The target is a DNA-binding helix-turn-helix protein from Alphaproteobacteria, possibly a single domain of it.

Target sequence: MNAAQCRMARAALQLGVRELAALASVSPTTITRLERGEPLYDRTVTAIRAALEEAGVIFVDENGEGPGVRLRKG

Starting nanobody, numbered sequentially along the chain: QVQLVESGGGLVQAGASLRLSCAASGSIDSYSYRLIGWYRQAPGKQRELVAAINVKLGSPNYADSVKGRFTISRDRAKNMVYLQMNSLKPEDTAVYYCNFIRLEGGRVSRSWGQGTQVTVSS

Folding the sequences together gives this model.
Amino acid sequence: MNAAQCRMARAALQLGVRELAALASVSPTTITRLERGEPLYDRTVTAIRAALEEAGVIFVDENGEGPGVRLRKG
Amino acid sequence: QVQLVESGGGLVQAGASLRLSCAASGSIDSYSYRLIGWYRQAPGKQRELVAAINVKLGSPNYADSVKGRFTISRDRAKNMVYLQMNSLKPEDTAVYYCNFIRLEGGRVSRSWGQGTQVTVSS
Repeated sequence: MNAAQCRMARAALQLGVRELAALASVSPTTITRLERGEPLYDRTVTAIRAALEEAGVIFVDENGEGPGVRLRKG
Repeated sequence: QVQLVESGGGLVQAGASLRLSCAASGSIDSYSYRLIGWYRQAPGKQRELVAAINVKLGSPNYADSVKGRFTISRDRAKNMVYLQMNSLKPEDTAVYYCNFIRLEGGRVSRSWGQGTQVTVSS
């Protein structure tokens, strides 16, 4: 999961930075740093990704087109 | 659908305290809930998250502007969520909303109450 995918996921879920931070149990600054492309520990990125996946995001790897996200249908 | 009713707002002087309450029509410990929280919206501004409880971890989270002054808590037996607001400032003037973020069929959804007005005069 990269910075652009995190921003896409938040937009798709209509989540603010503070809301995602609370869901992932990290500081809002951690989300801001991720979305700026700053390096984070792998475990921190994994926690944020896991929170977004639990909330219904499917991360799409690069496949000839750039990486993206889509929403799980319930 | 959970129904949320906020209460406890009012007009107070700077430095005062208020306790906001949120009554929920269903269990606040449901596995479908992910965040239980308080938002606020001042006139002409976007609604912002002030305080939340992560339901899974039980941990509270606060906006920097309210850390040390506001405390979120819940009473599971009564299905109540509280916001204790101490050392109130004019900048805390807003409509305060209780909100639950939950998963329904693998999608995030929100419930909002009508809100309660908090006005802090200098």

All structures and outcomes here are computed predictions, and none has been measured in the lab.

G105N: no predicted change in binding. At the start, the binder's Gly105 in CDR3 makes a backbone-to-backbone hydrogen bond with the target's terminal Gly74. Asparagine rests against the same residue without that bond, so one modest contact appears to stand in for another. The starting design remains the parent sequence.

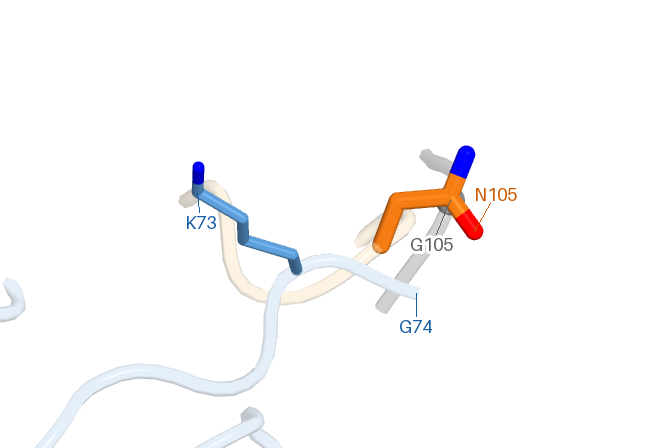
G105N beside target Lys73 and Gly74, with the old side chain in gray, the new one in orange and the target's residues in blue. These views use one predicted model apiece and draw its polar contacts as dashes; only those that persist from model to model count as bonds in the text.

Once V108K is introduced, the modelled interaction with the target stays about the same. The CDR3 valine lies against target Leu13 and Ala55. Lysine instead hydrogen-bonds to the backbone of Leu13 and Gln14, lies along Gln14 and Leu15, and forms a salt bridge with Glu19. Binder Arg34 also gains a hydrogen bond to the backbone of target Glu54. These polar gains may only repay the lost hydrophobic packing, and the replacement is dropped.

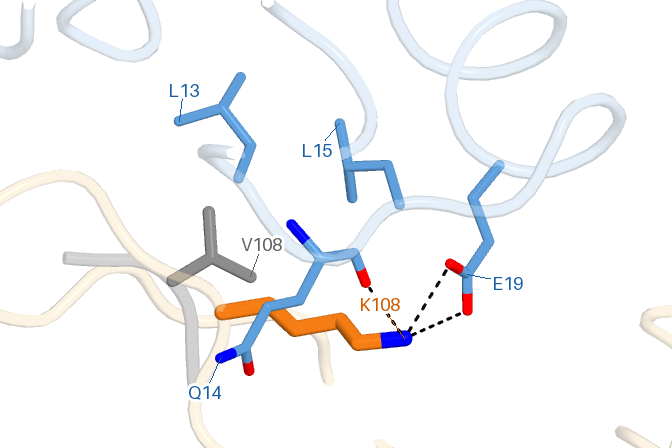
V108K near target Leu13, Gln14, Leu15 and Glu19, with the old binder laid onto the new pose.

The interface after S59E and L103R is predicted to be about as stable as before. In CDR2, glutamate settles against target Ser25, which serine only grazes. In CDR3, arginine keeps the leucine's contact with target Ala55, adds Gly56 and hydrogen-bonds to the Gly74 backbone, but brings its positive charge close to Arg72. Elsewhere, binder Tyr33 gains packing on target Leu23 and Ala55, while binder Arg34 loses its salt bridge to Glu54. Gains and losses may cancel, and neither replacement is kept.

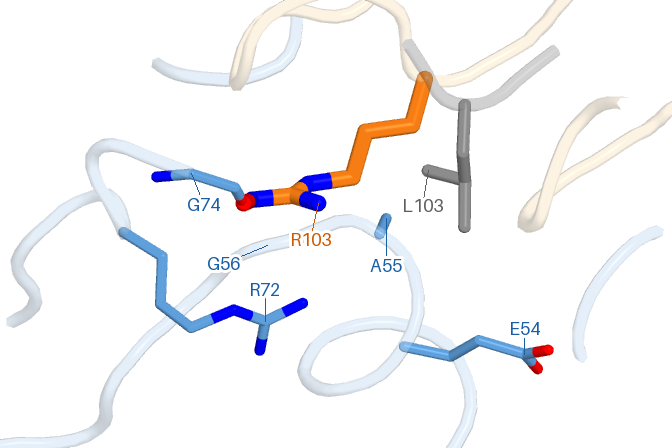
L103R with target Glu54, Ala55, Gly56, Arg72 and Gly74.

I101L with R110K: a better binder, by prediction. Both positions are in CDR3 and face target Glu19. Leucine packs against it as isoleucine does, and lysine preserves the arginine's salt bridge while giving up a hydrogen bond to the Gln14 backbone. The new hydrogen bonds appear elsewhere, from the backbone of binder Leu49 to target Arg18, from Ser59 to target Ser25, and from Asn61 to the backbone of target Val26. The pair may let the whole binder seat better, though neither replacement can be credited alone. This design becomes the parent sequence.

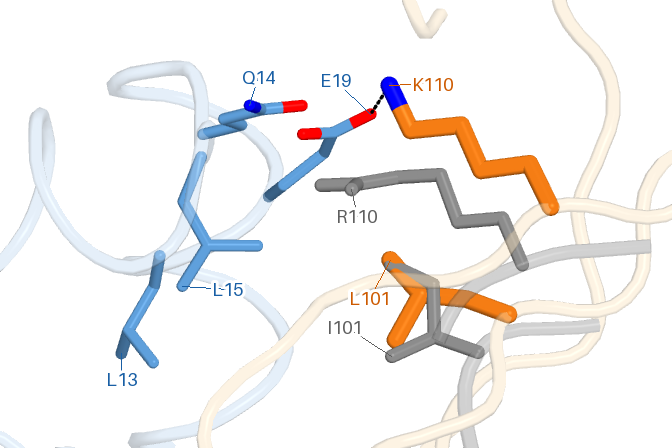
R110K and I101L with target Leu13, Gln14, Leu15 and Glu19.

Once G106D is introduced, the predicted interaction weakens. This CDR3 glycine skims target Leu13, Ala55, Gly56 and Leu71. Aspartate brushes Leu13, Leu71 and Arg72 but forms no salt bridge with the arginine. The contacts say little about the loss, although an unpaired charge near leucines, or reduced loop flexibility, could be responsible. Gly106 stays.

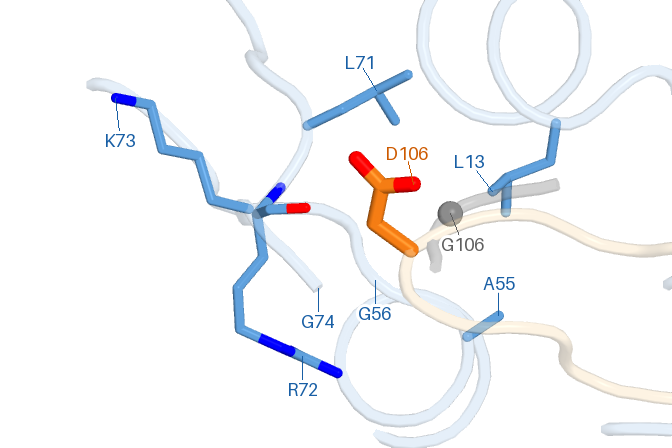
G106D with target Leu13, Ala55, Gly56 and Leu71 through Gly74.

The modelled interface after A52M and N61M is plausibly less stable. Both replacements are in CDR2. Met52 reaches target Glu19, where alanine only grazes Ala22. Met61 spreads over target Ala21, Ala22 and Pro28, but cannot make the asparagine's hydrogen bond to the Val26 backbone. The binder's framework suffers too: Tyr39 loses its packing on target Glu19, and Glu48 and Leu49 lose their polar links to Arg18. The added bulk may push the framework off this helix, and both replacements are discarded.

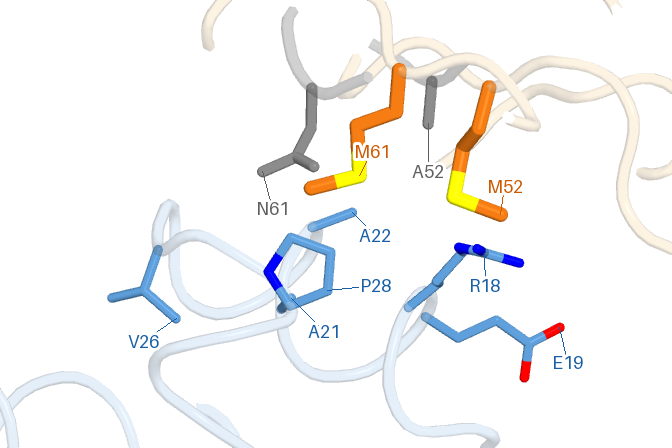
N61M and A52M with target Arg18, Glu19, Ala21, Ala22, Val26 and Pro28.

L35N: a much worse binder in the prediction. In the parent sequence, Leu35 of CDR1 covers target Glu19, Ala22 and Leu23, which lie together on one face of a helix. The asparagine variant cannot be placed reliably on the target, so its contacts are unknown. A polar amide is probably a poor partner for this largely nonpolar patch, and leucine is retained.

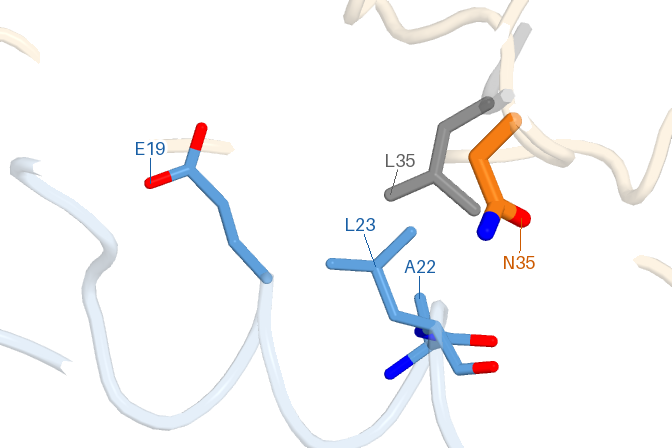
L35N with target Glu19, Ala22 and Leu23.

Once N54D is introduced, the computed interaction weakens sharply. Asn54 in CDR2 hydrogen-bonds to the backbone of target Ala22 and Leu23, and the aspartate variant yields no trustworthy arrangement of the complex. The two side chains are nearly the same shape, but asparagine can donate hydrogen bonds and charged aspartate cannot. If the partners are backbone carbonyls, as is likely near the end of a helix, aspartate would repel them. Asn54 stays.

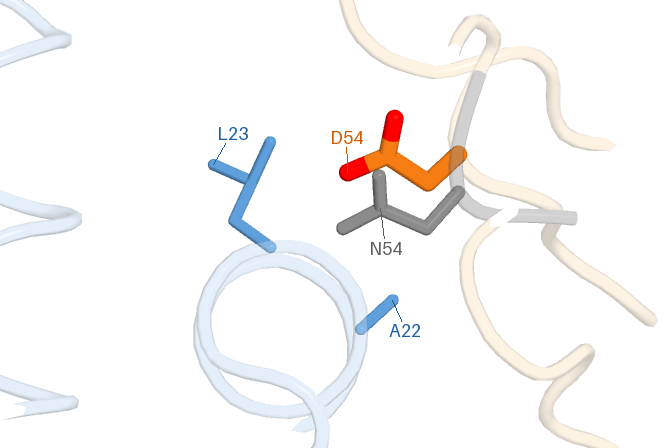
N54D with target Ala22 and Leu23.

The interface after R34W and L101V is predicted to be less stable. Arg34 in CDR1 lies against target Leu23 and Glu54 and forms a salt bridge with the latter, while Leu101 rests on Glu19. Neither tryptophan nor valine holds a lasting contact with the target. The binder's hydrogen bonds from Leu49 to target Arg18 and from Ser59 to target Ser25 also disappear. Valine may be too short, or tryptophan too bulky, but this step cannot separate the two. The parent sequence is unchanged.

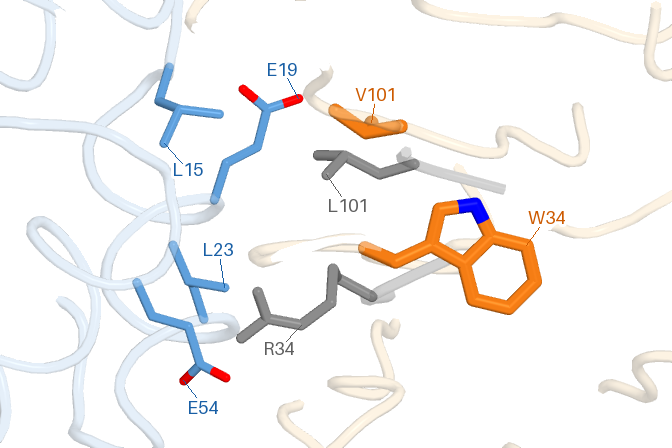
R34W and L101V with target Leu15, Glu19, Leu23 and Glu54.

L35E with R107S: a worse predicted binder. Arg107 in CDR3 has no consistent target contact to give up, whereas Leu35 covers target Glu19, Ala22 and Leu23. The variant's position on the target is too uncertain to read contacts from. Glutamate would put a negative charge on a nonpolar patch and next to Glu19, which makes it the likelier cause, although the serine is not tested separately. Neither is carried forward.

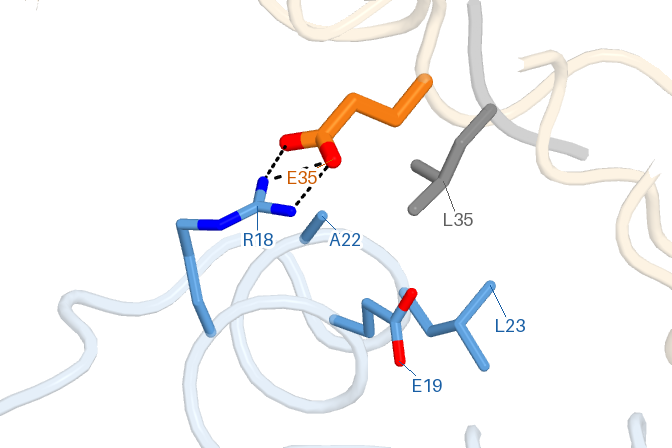
L35E with target Arg18, Glu19, Ala22 and Leu23.

Once S59T and E104S are introduced, the modelled interaction strengthens. Threonine keeps the serine's hydrogen bond from CDR2 to target Ser25, and CDR3 position 104 makes no persistent contact as either glutamate or serine. The contacts therefore do not explain the gain. Threonine might steady its loop, or losing a negative charge might suit a target surface bearing Glu19 and Glu54. Both replacements enter the parent sequence.

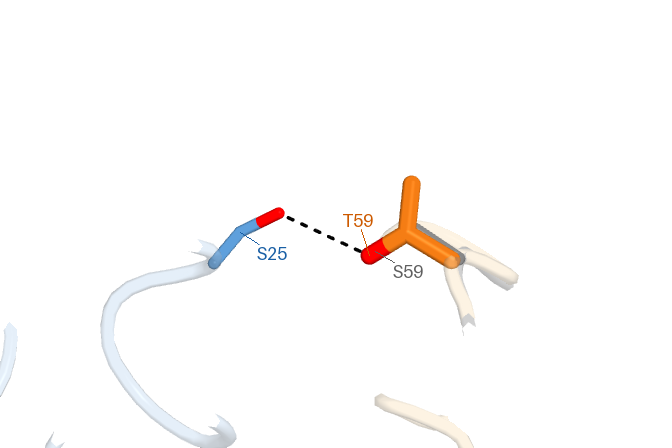
S59T with target Ser25.

The predicted interface after L35A and G105R is far less stable. Alanine keeps only target Ala22 from the leucine's patch, leaving Glu19 and Leu23. Arg105 leans on target Gly74, which glycine hardly reaches, and binder Val108 gains contact with target Ala55. Meanwhile, salt bridges break between binder Glu48 and target Arg18, and between binder Lys56 and target Glu54. The extra CDR3 contacts apparently do not cover these losses, and the pair is dropped.

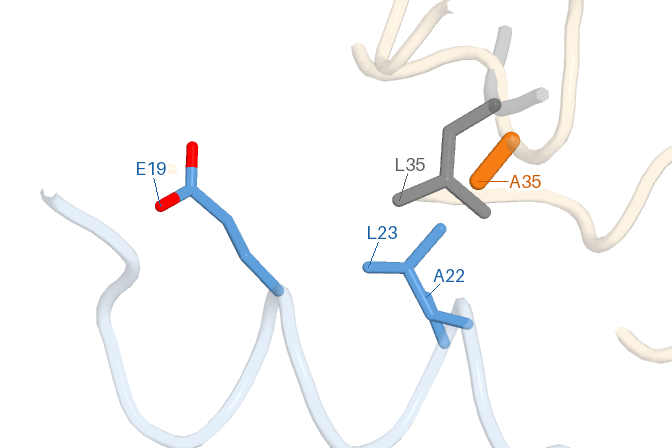
L35A, from the variant that also carries G105R, with target Glu19, Ala22 and Leu23.

L35A alone: a much worse binder, as computed. Alanine again touches only target Ala22, and the same salt bridges break. Binder Asn61 shifts from target Ala22 to Pro28, while Asn54 and Leu57 come to rest on target Ser25, suggesting that the binder slips when the leucine's bulk is removed. In this parent sequence, L35A is enough to produce a loss like that of the previous step without G105R. Leu35 stays.

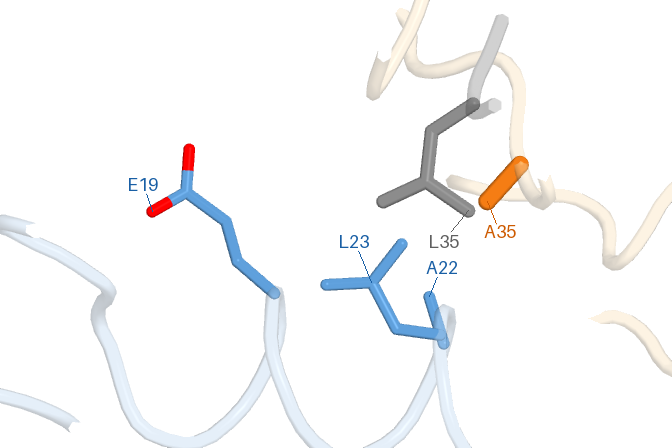
L35A with target Glu19, Ala22 and Leu23.

Once R34A is introduced, the predicted interaction strengthens greatly. By now the CDR1 arginine only brushes target Leu23 and Glu54, and alanine just grazes Leu23. The telling change is next door, where binder Tyr33 now packs against target Leu23, Ala51 and Glu54. A small side chain at 34 seems to make room for the aromatic ring, which tryptophan would be unlikely to do. The gain comes despite losing the links from binder Glu48 and Leu49 to target Arg18, and from Asn54 to the Leu23 backbone. This becomes the parent sequence.

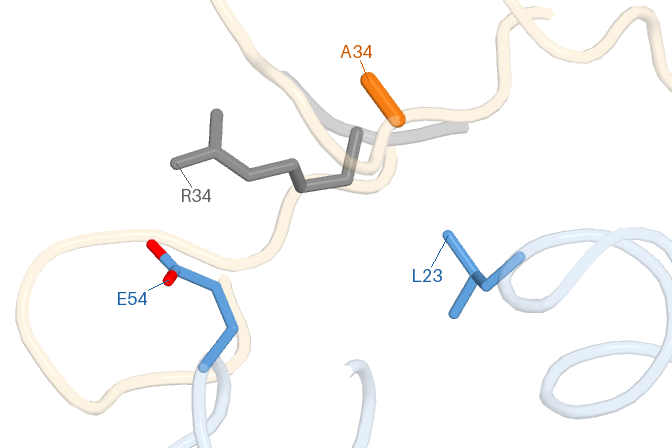
R34A with target Leu23 and Glu54.

The modelled interface after Y33D is far less stable. Aspartate gives up the tyrosine's packing on target Leu23 and Ala51. It still touches Glu54 and hydrogen-bonds to the Ala55 backbone, but now sets one negative charge beside another. Binder Leu103 loses target Ala51, and target Arg18 trades the binder's Tyr62 and Asp64 for Glu48 and Leu49. The result supports the idea that the ring's packing underlies the previous gain, though charge repulsion may add to the damage. Tyr33 is kept.

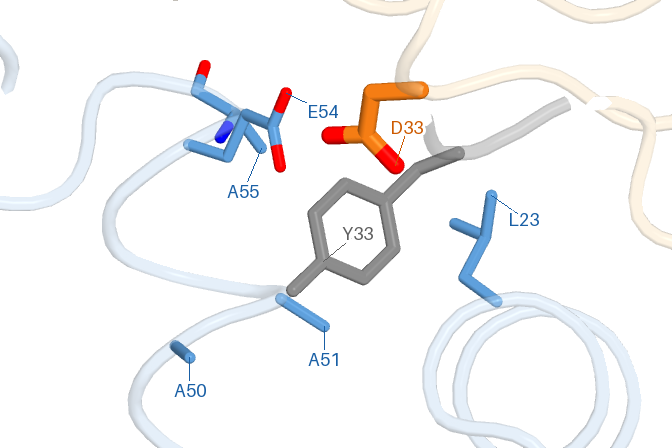
Y33D with target Leu23, Ala50, Ala51, Glu54 and Ala55.

L35A with R102W: essentially no change in predicted binding. Here Leu35 covers target Ala22 and Leu23, and alanine keeps only Ala22. In CDR3, Trp102 lightly touches target Leu23, where arginine has no stable contact. Binder Tyr33 extends to target Ala50 and Asn54 regains the Leu23 backbone, while Tyr62 and Asp64 release target Arg18. Tryptophan may compensate for the smaller residue, or the seated Tyr33 may make Leu35 less critical. Without L35A alone in this background, the question stays open. The parent sequence is retained.

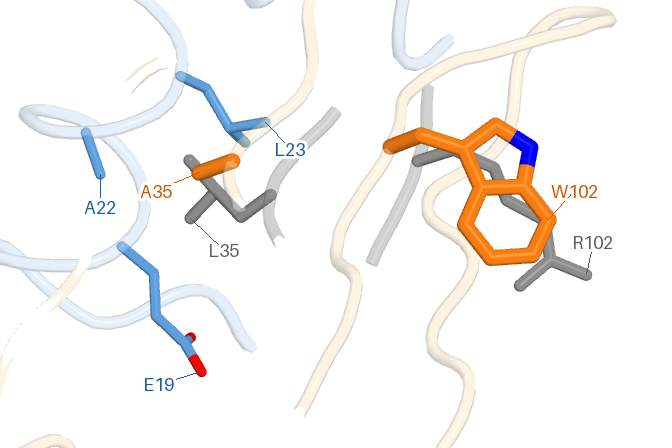
L35A and R102W with target Glu19, Ala22 and Leu23.

The best design overall carries R34A, S59T, I101L, E104S and R110K. It is predicted to bind far better than the starting nanobody, with a confidently modelled interface.

Final sequence: QVQLVESGGGLVQAGASLRLSCAASGSIDSYSYALIGWYRQAPGKQRELVAAINVKLGTPNYADSVKGRFTISRDRAKNMVYLQMNSLKPEDTAVYYCNFLRLSGGRVSKSWGQGTQVTVSS

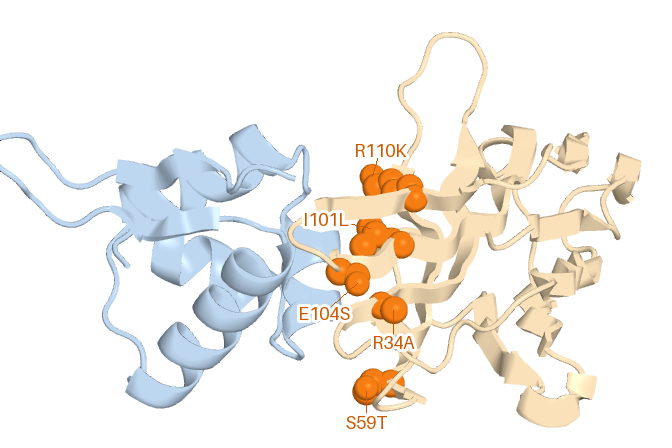
The whole final complex, with the target in pale blue, the binder in pale orange and the side chains that differ from the start as orange spheres.

The predictions favor a binder that covers the target's nonpolar surface at Ala22, Leu23, Ala51 and Ala55. That means an aromatic ring at binder position 33, a small neighbor at 34 and leucine at 35, with Leu101 and Leu103 also closing around target Leu23. Val108 covers target Leu13 and Leu15, although lysine is tolerated there in the starting design.

Around this patch, the favored designs keep a neutral hydrogen-bond donor at 54 for the backbone of target Ala22, and meet target Glu19 with a hydrogen bond from Tyr39 and a positive charge at 110. The binder's framework holds target Arg18 through Leu49, the Tyr62 backbone and Asp64, despite the like charge of binder Lys67 nearby. The partners of Arg18 vary between designs, and a salt bridge to target Glu54 appears dispensable.

The predictions argue against aspartate at binder positions 33, 54 and 106, polar side chains at 35, and methionines at 52 and 61 together. Shrinking Leu35 is risky, since it is tolerated only in the design that also carries Ala34 and Trp102. Added contacts near the target's C-terminus bring no predicted benefit, whereas the largest gain comes from trimming one side chain, apparently so that its neighbor can pack.